Mutating a nanobody against a cupin domain-containing protein

The target is a cupin domain-containing protein from Nocardiaceae: MHTISAHQLPIVLQDGEFELRMREEGDMIVNFVKMPAGANFVEPFSHLDGGRCQCPHYGYVLKGRIYTDSEAGRQTYNAGDVFYWAPGHVPGAIDDSEYVDFAPKAEFLELIDGVRKAMGG

The starting nanobody, numbered sequentially along its chain: EVQLLESGGGEVQPGGSLRLSCAASGFTLSLYLVSWYRQAPGKQREWVSHINKNGDTFYAESVKGRFTISRDNAKNTLYLQMSSLRAEDTAVYYCARKRMGSPESSGVWGQGTLVTVKP

In silico complex, binder last:
């Protein structure tokens, strides 16, 4: 039995005001994401076929308002919402936002490696 | 003063080619992630391509296989070679220095160059 606090975790991916902190927990990754208003994952997902993440996410919006784009269109999520992001999504932020999500470890680590390569370090 | 200046736009027939240039001044282009965006009439600005500090290149699905981004460090210039052009490629093309995924307002932008693909 333990807790995971975002402020105790190292930033794994940072670009400007965007921050991602993560922890491996069994077969899952726990992610804490901070996104400034207007940020999105279009360019970060440029390494993916189709430009969309195929990794399923379950999460909770801590602050602000975020969205996902998919073949079904755009869906928005407010602070206090629990969400499920099916494969084929691209997230973004409408307002300065923070959220926590849970994703399968192997798929998420591969995704993050590709994002780092797209950023160039 | 940091500046980006696009050139090379014009009219072209479907299936044709154009090469866009973006001259950078006030900073060393190869030390940054630099990008091409475009905005068609009545549409939101969309990401087209970028080249990172390491020289890796990335493309939107709509342009893969048809567009090539490159840079000439000696001339401090970014390029977009466009081929197999289609009517939907008609847009104002912008060069940008912007951190990947960050808001548009956080970037440095050129004034744009118009590309028109005649029907």
């Amino acid at each position: 039995m333990h807790t995971i606090s975002a402020h105790q975790l190292p930033i794994v991916l940072q670009d400007g005001e965007f921050e991602l902190r993560m922890r491996e927990e069994g077969d899952m990754i726990v992610n804490f994401v901070k996104m400034p208003a207007g940020a999105n994952f279009v360019e970060p997902f440029s390494h993916l076929d189709g430009g969309r993440c195929q990794c399923p996410h379950y999460g909770y919006v801590l602050k602000g308002r975020i969205y996902t784009d998919s073949e079904a269109g755009r869906q928005t999520y407010n602070a206090g919402d629990v969400f499920y992001w099916a494969p084929g999504h691209v997230p973004g932020a409408i307002d300065d936002s923070e959220y926590v999500d849970f994703a399968p470890k192997a798929e998420f680590l591969e995704l993050i490696d590709g994002v780092r390569k797209a950023m160039g370090g | 003063e940091v500046q980006l200046l696009e050139s090379g736009g014009g009219e072209v027939q479907p299936g044709g080619s154009l090469r866009l240039s973006c001259a950078a001044s006030g900073f060393t282009l190869s030390l940054y992630l630099v990008s091409w965006y475009r905005q068609a009439p009545g549409k939101q600005r969309e990401w087209v391509s970028h080249i990172n500090k390491n020289g890796d290149t990335f493309y939107a699905e709509s342009v893969k296989g048809r567009f090539t981004i490159s840079r000439d460090n000696a001339k401090n210039t970014l390029y977009l070679q466009m081929s197999s052009l289609r009517a939907e490629d008609t847009a104002v093309y912008y060069c940008a220095r912007k951190r990947m995924g960050s808001p548009e307002s956080s970037g440095v932008w050129g004034q744009g160059t118009l590309v028109t693909v005649k029907p």

All structures and binding outcomes here are computational estimates, and none has been measured.

Does S to D at position 105 of the binder compromise binding? No, it is predicted to match the starting design, which stays the running best. Neither side chain at this CDR3 position makes lasting contact with the target.

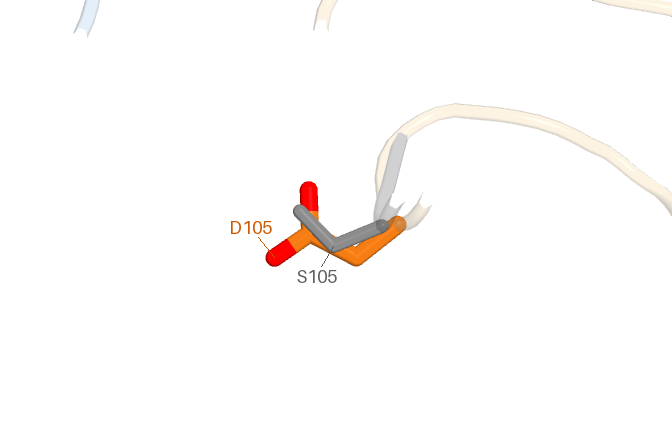
S to D at position 105, old side chain gray and new orange, with no target residue (blue in other close-ups) near enough to draw. Each close-up shows one of several predicted models, with close polar atoms joined by dashes; the discussion ignores those that don't recur across predictions.

With L to I at position 33, would the binder hold on more firmly? No, about as firmly in the prediction, so L33 stays. Both hydrophobic side chains rest against target M119 from CDR1. Binder N52 loses a hydrogen bond and binder R99 its salt bridge, at no evident cost.

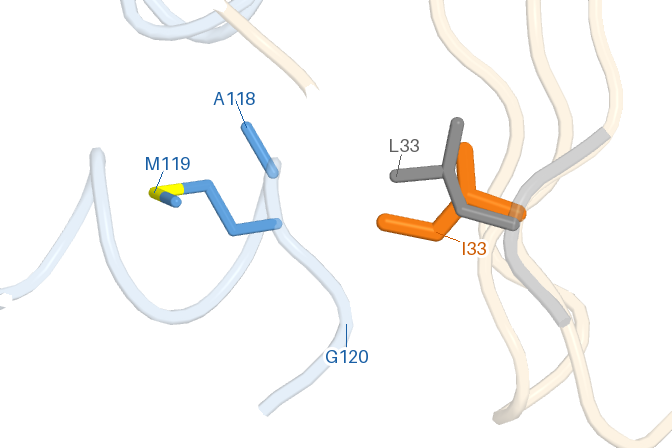
L to I at position 33, beside target A118, M119 and G120.

Should R to K at position 99 with G to H at position 101 be avoided? Yes, predicted binding drops sharply. In CDR3, R99 forms a salt bridge with target D15, while the G101 backbone hydrogen-bonds to target N40 and E43. The variant cannot be placed reliably, so contacts cannot say which mutation is responsible.

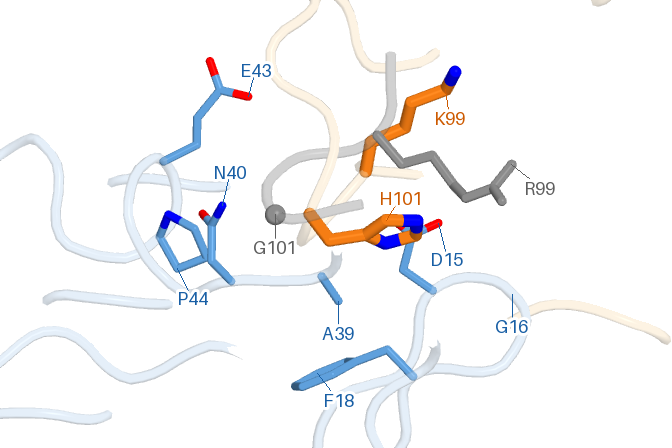
R to K at position 99 and G to H at position 101, near target D15, N40 and E43.

Would H to I at position 50 with F to M at position 58 make a stronger or weaker candidate? Far weaker, the prediction suggests, with no dependable binding position. In CDR2, H50 hydrogen-bonds to the backbone of target A118, and F58 lies against target S46, H47 and A118. Isoleucine cannot make that bond and methionine lacks the flat ring, so either could matter.

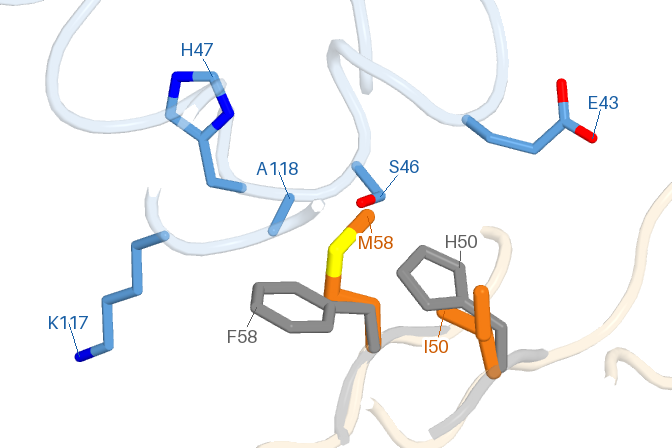
H to I at position 50 and F to M at position 58, laid onto the earlier pose near target S46, H47 and A118.

Would ordering R to H at position 99 with S to N at position 105 give me a better binder? Yes, a better one by prediction, and it becomes the running best. H99 still sits against target D15 and G16, with a hydrogen bond to D15 replacing the salt bridge. Binder N105 has no stable contact, making histidine the likelier cause, though neither mutation is tested alone.

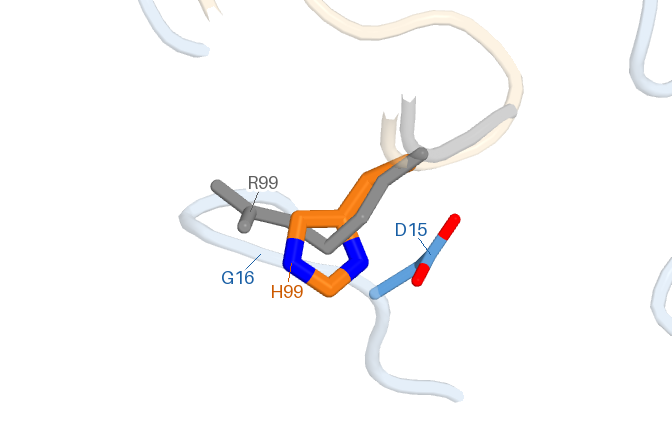
R to H at position 99, beside target D15 and G16.

Does M to L at position 100 compromise binding? No, computed binding matches the running best, which keeps M100. Leucine preserves the backbone hydrogen bond to target D15 and the packing against target E43, P44, A118 and M119. Either medium-sized hydrophobic side chain seems to fit.

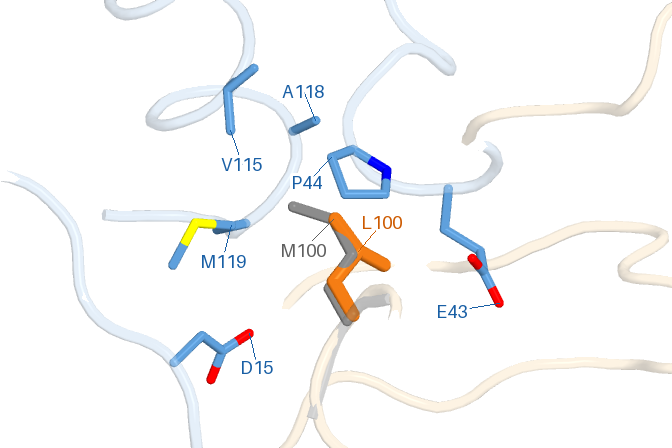
M to L at position 100, among target E43, P44, A118 and M119.

With H to S at position 50, would the binder hold on more firmly? No, it is expected to hold far less firmly, and no convincing complex emerges. This single mutation shows that binder H50 matters in its own right. Serine may be too short to reach the backbone of target A118.

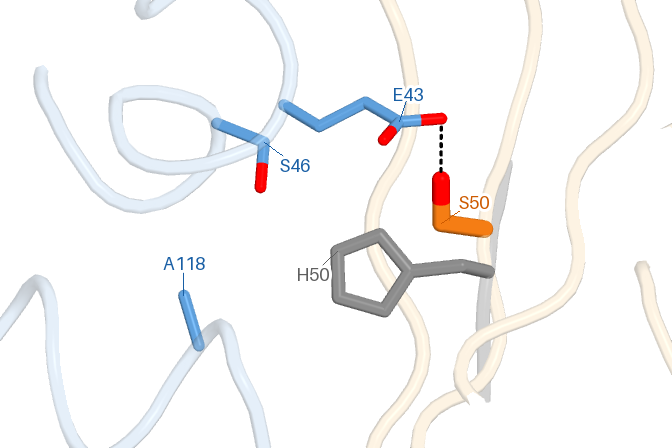
H to S at position 50, near target E43, S46 and A118.

Should H to W at position 50 with M to N at position 100 be avoided? Yes, modelled binding falls steeply and the binder's placement becomes uncertain. Tryptophan may crowd the spot beside target A118, while polar asparagine probably suits target P44 and M119 poorly. Their effects cannot be separated here.

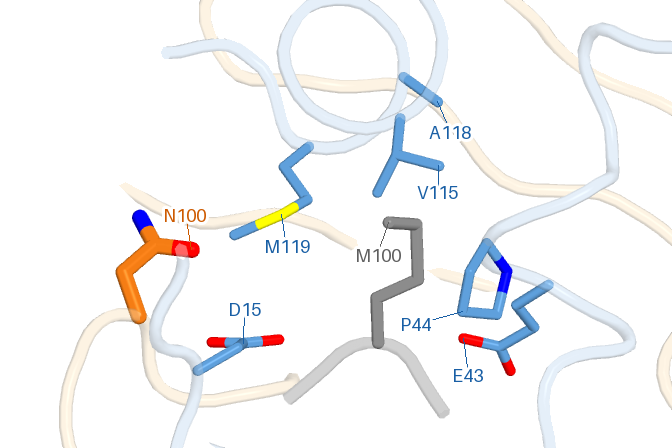
M to N at position 100, laid onto the earlier pose near target P44, A118 and M119.

Would Y to H at position 59 make a stronger or weaker candidate? Neither; it is predicted to be equivalent and is not kept. This CDR2 position has no steady hold on the target in either form. Target E43 trades its salt bridge with binder K98 for hydrogen bonds from binder S35, W47 and H50, apparently an even exchange.

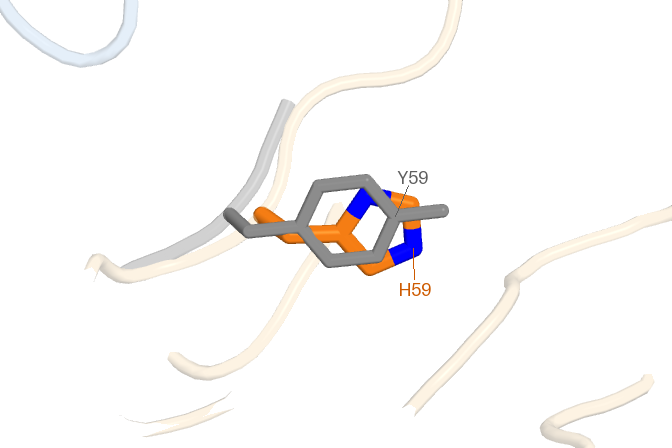
Y to H at position 59, with no target residue near enough to draw.

Would ordering L to S at position 31 with F to Y at position 58 give me a better binder? Yes, by prediction, and both join the running best. Position 31 in CDR1 has no lasting contact before or after, and Y58 meets target S46, H47 and A118 as phenylalanine does. Target E43 changes partners just as in the previous, neutral step, so the contacts do not explain the gain.

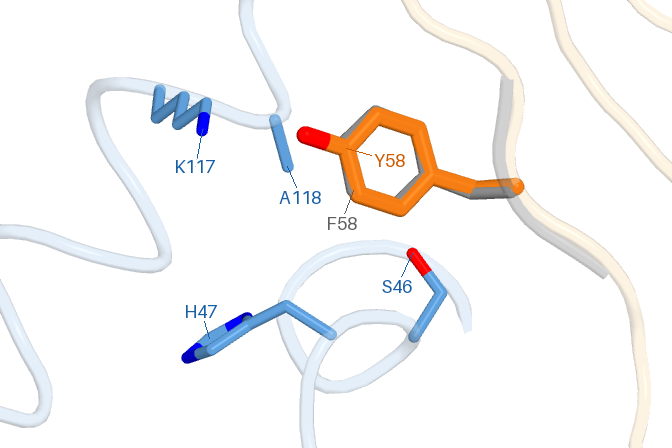
F to Y at position 58, beside target S46, H47, K117 and A118.

Does M to K at position 100 with P to I at position 103 compromise binding? Yes, computed binding is weaker. CDR3 rearranges: K100 only grazes target D15, and position 103 leaves target P36, G38 and A39 for D15, F18, F41, P44 and M119. Binder N54 also lets go of target G120. Perhaps charged lysine shuns methionine's largely nonpolar site and isoleucine compensates only partly.

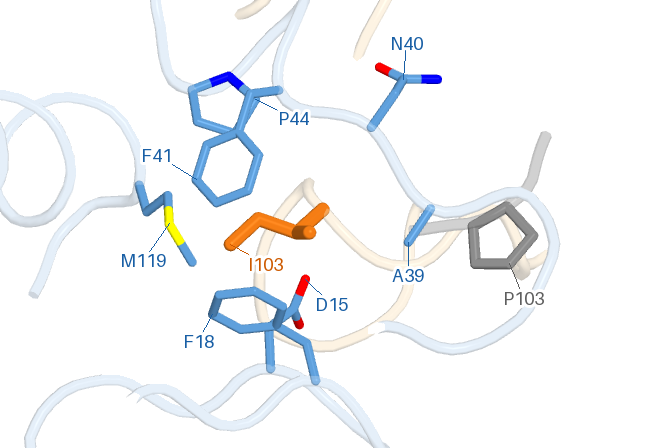
P to I at position 103, with the old binder laid onto the new pose, near target F18, F41 and P44.

With L to H at position 33 and H to W at position 50, would the binder hold on more firmly? No, far less firmly in the model. H33 merely brushes target M119, where leucine packs. W50 hydrogen-bonds to target S46 but lacks histidine's bonds to target E43 and A118, and binder N52 loses its packing on target M119 and G120. Both mutations plausibly contribute.

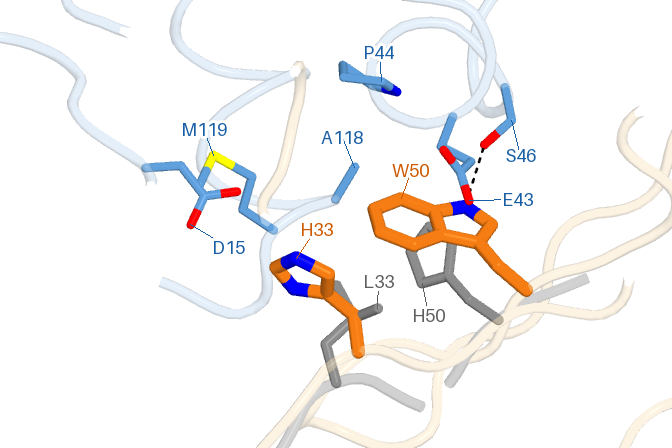
L to H at position 33 and H to W at position 50, near target E43, S46, A118 and M119.

Should G to L at position 101 be avoided? No, it boosts predicted binding and enters the running best. Glycine offers a backbone hydrogen bond to target N40. Leucine bonds through its backbone to target D15 instead and nestles against D15, F18, F41 and P44. Covering this largely hydrophobic patch probably explains the gain, though binder K64 also adds a hydrogen bond to the backbone of target S46.

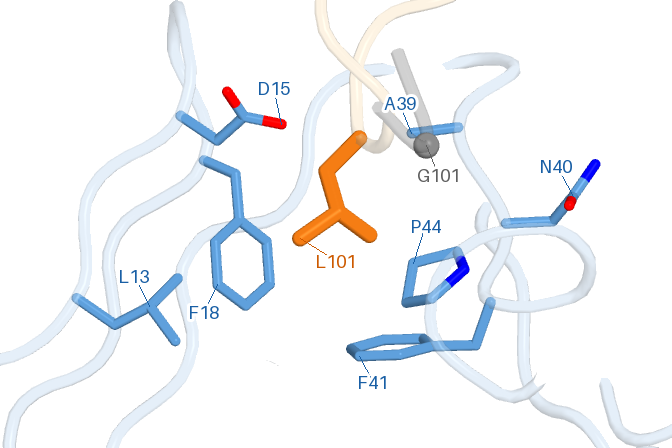
G to L at position 101, among target D15, F18, F41 and P44.

Would L to F at position 33 with H to I at position 50 make a stronger or weaker candidate? Much weaker, the prediction suggests. F33 still leans on target M119, but I50 scarcely reaches target E43 and loses the hydrogen bonds to it and to target A118. Given the serine result, losing histidine is the likelier cause.

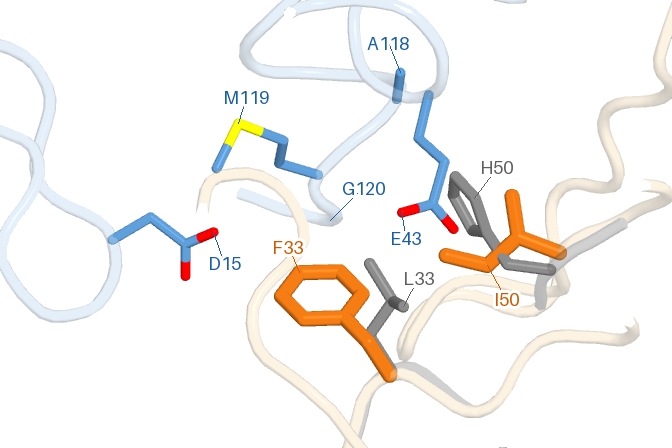
L to F at position 33 and H to I at position 50, near target E43, A118 and M119.

Would ordering Y to F at position 58 with M to F at position 100 give me a better binder? No, a worse one by prediction. Both positions keep their target partners, although binder K64 loses its bond to target S46. The contacts leave open whether the missing hydroxyl or the bulkier ring at position 100 is at fault.

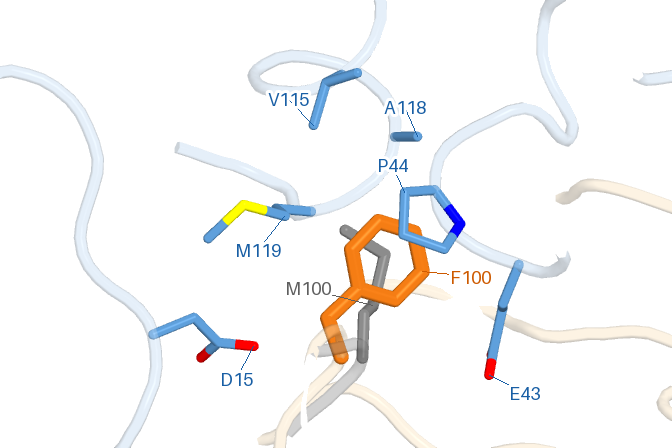
M to F at position 100, among target E43, P44, A118 and M119.

Does H to Y at position 99 with L to N at position 101 compromise binding? Yes, modelled binding weakens. Y99 stays against target D15 and G16 but loses the hydrogen bond. N101 turns to target A39 and N40, giving up F18, F41 and P44, as might be expected of a polar side chain. Either loss could account for the drop.

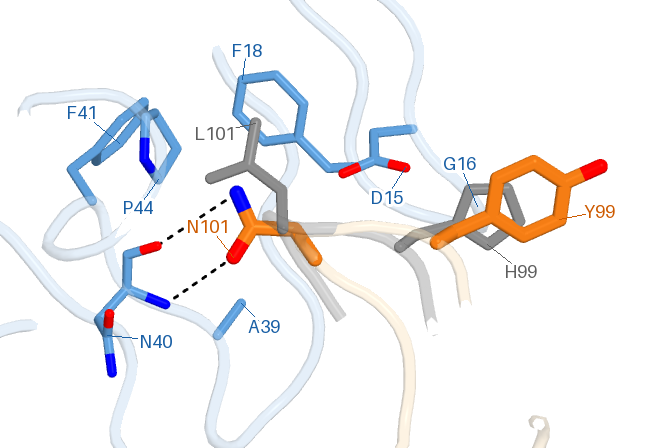
H to Y at position 99 and L to N at position 101, near target D15, F18, N40 and F41.

The best design overall, predicted to bind far better than the start, carries L to S at position 31, F to Y at position 58, R to H at position 99, G to L at position 101 and S to N at position 105: EVQLLESGGGEVQPGGSLRLSCAASGFTLSSYLVSWYRQAPGKQREWVSHINKNGDTYYAESVKGRFTISRDNAKNTLYLQMSSLRAEDTAVYYCARKHMLSPENSGVWGQGTLVTVKP

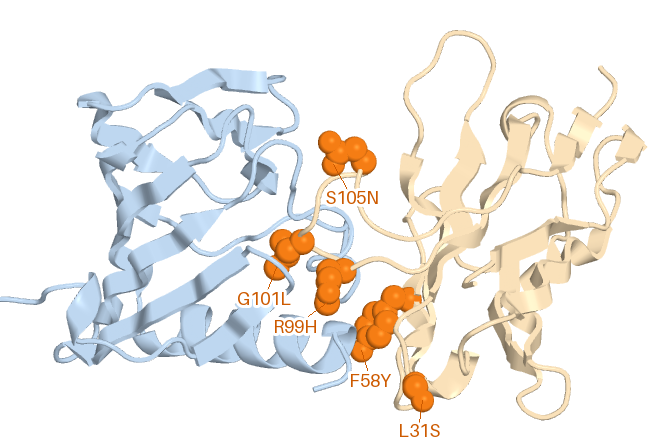
The final complex, target pale blue and binder pale orange, with side chains that differ from the start as orange spheres.

What does this target want from a binder? The predictions favor histidine at position 50, hydrogen-bonding to target E43 and the backbone of A118; every variant lacking it fares far worse. Around it, binder Y37 and W47 also bond to target E43, while binder N52 and N54 hold the target backbone at K117, A118 and G120, though these supporting positions are untested. Leucine or isoleucine at position 33 suits target M119. Tyrosine at position 58, against target S46 and H47, and histidine at position 99, bonding to target D15, each belong to a favorable pair of mutations.

In CDR3, the predictions also favor medium-sized hydrophobic side chains: methionine or leucine at position 100, and leucine at position 101 to cover target F18, F41 and P44. They argue most clearly against replacing binder H50. Less certainly, since these mutations come in pairs, they disfavor polar, charged or aromatic side chains at position 100 and polar ones at position 101.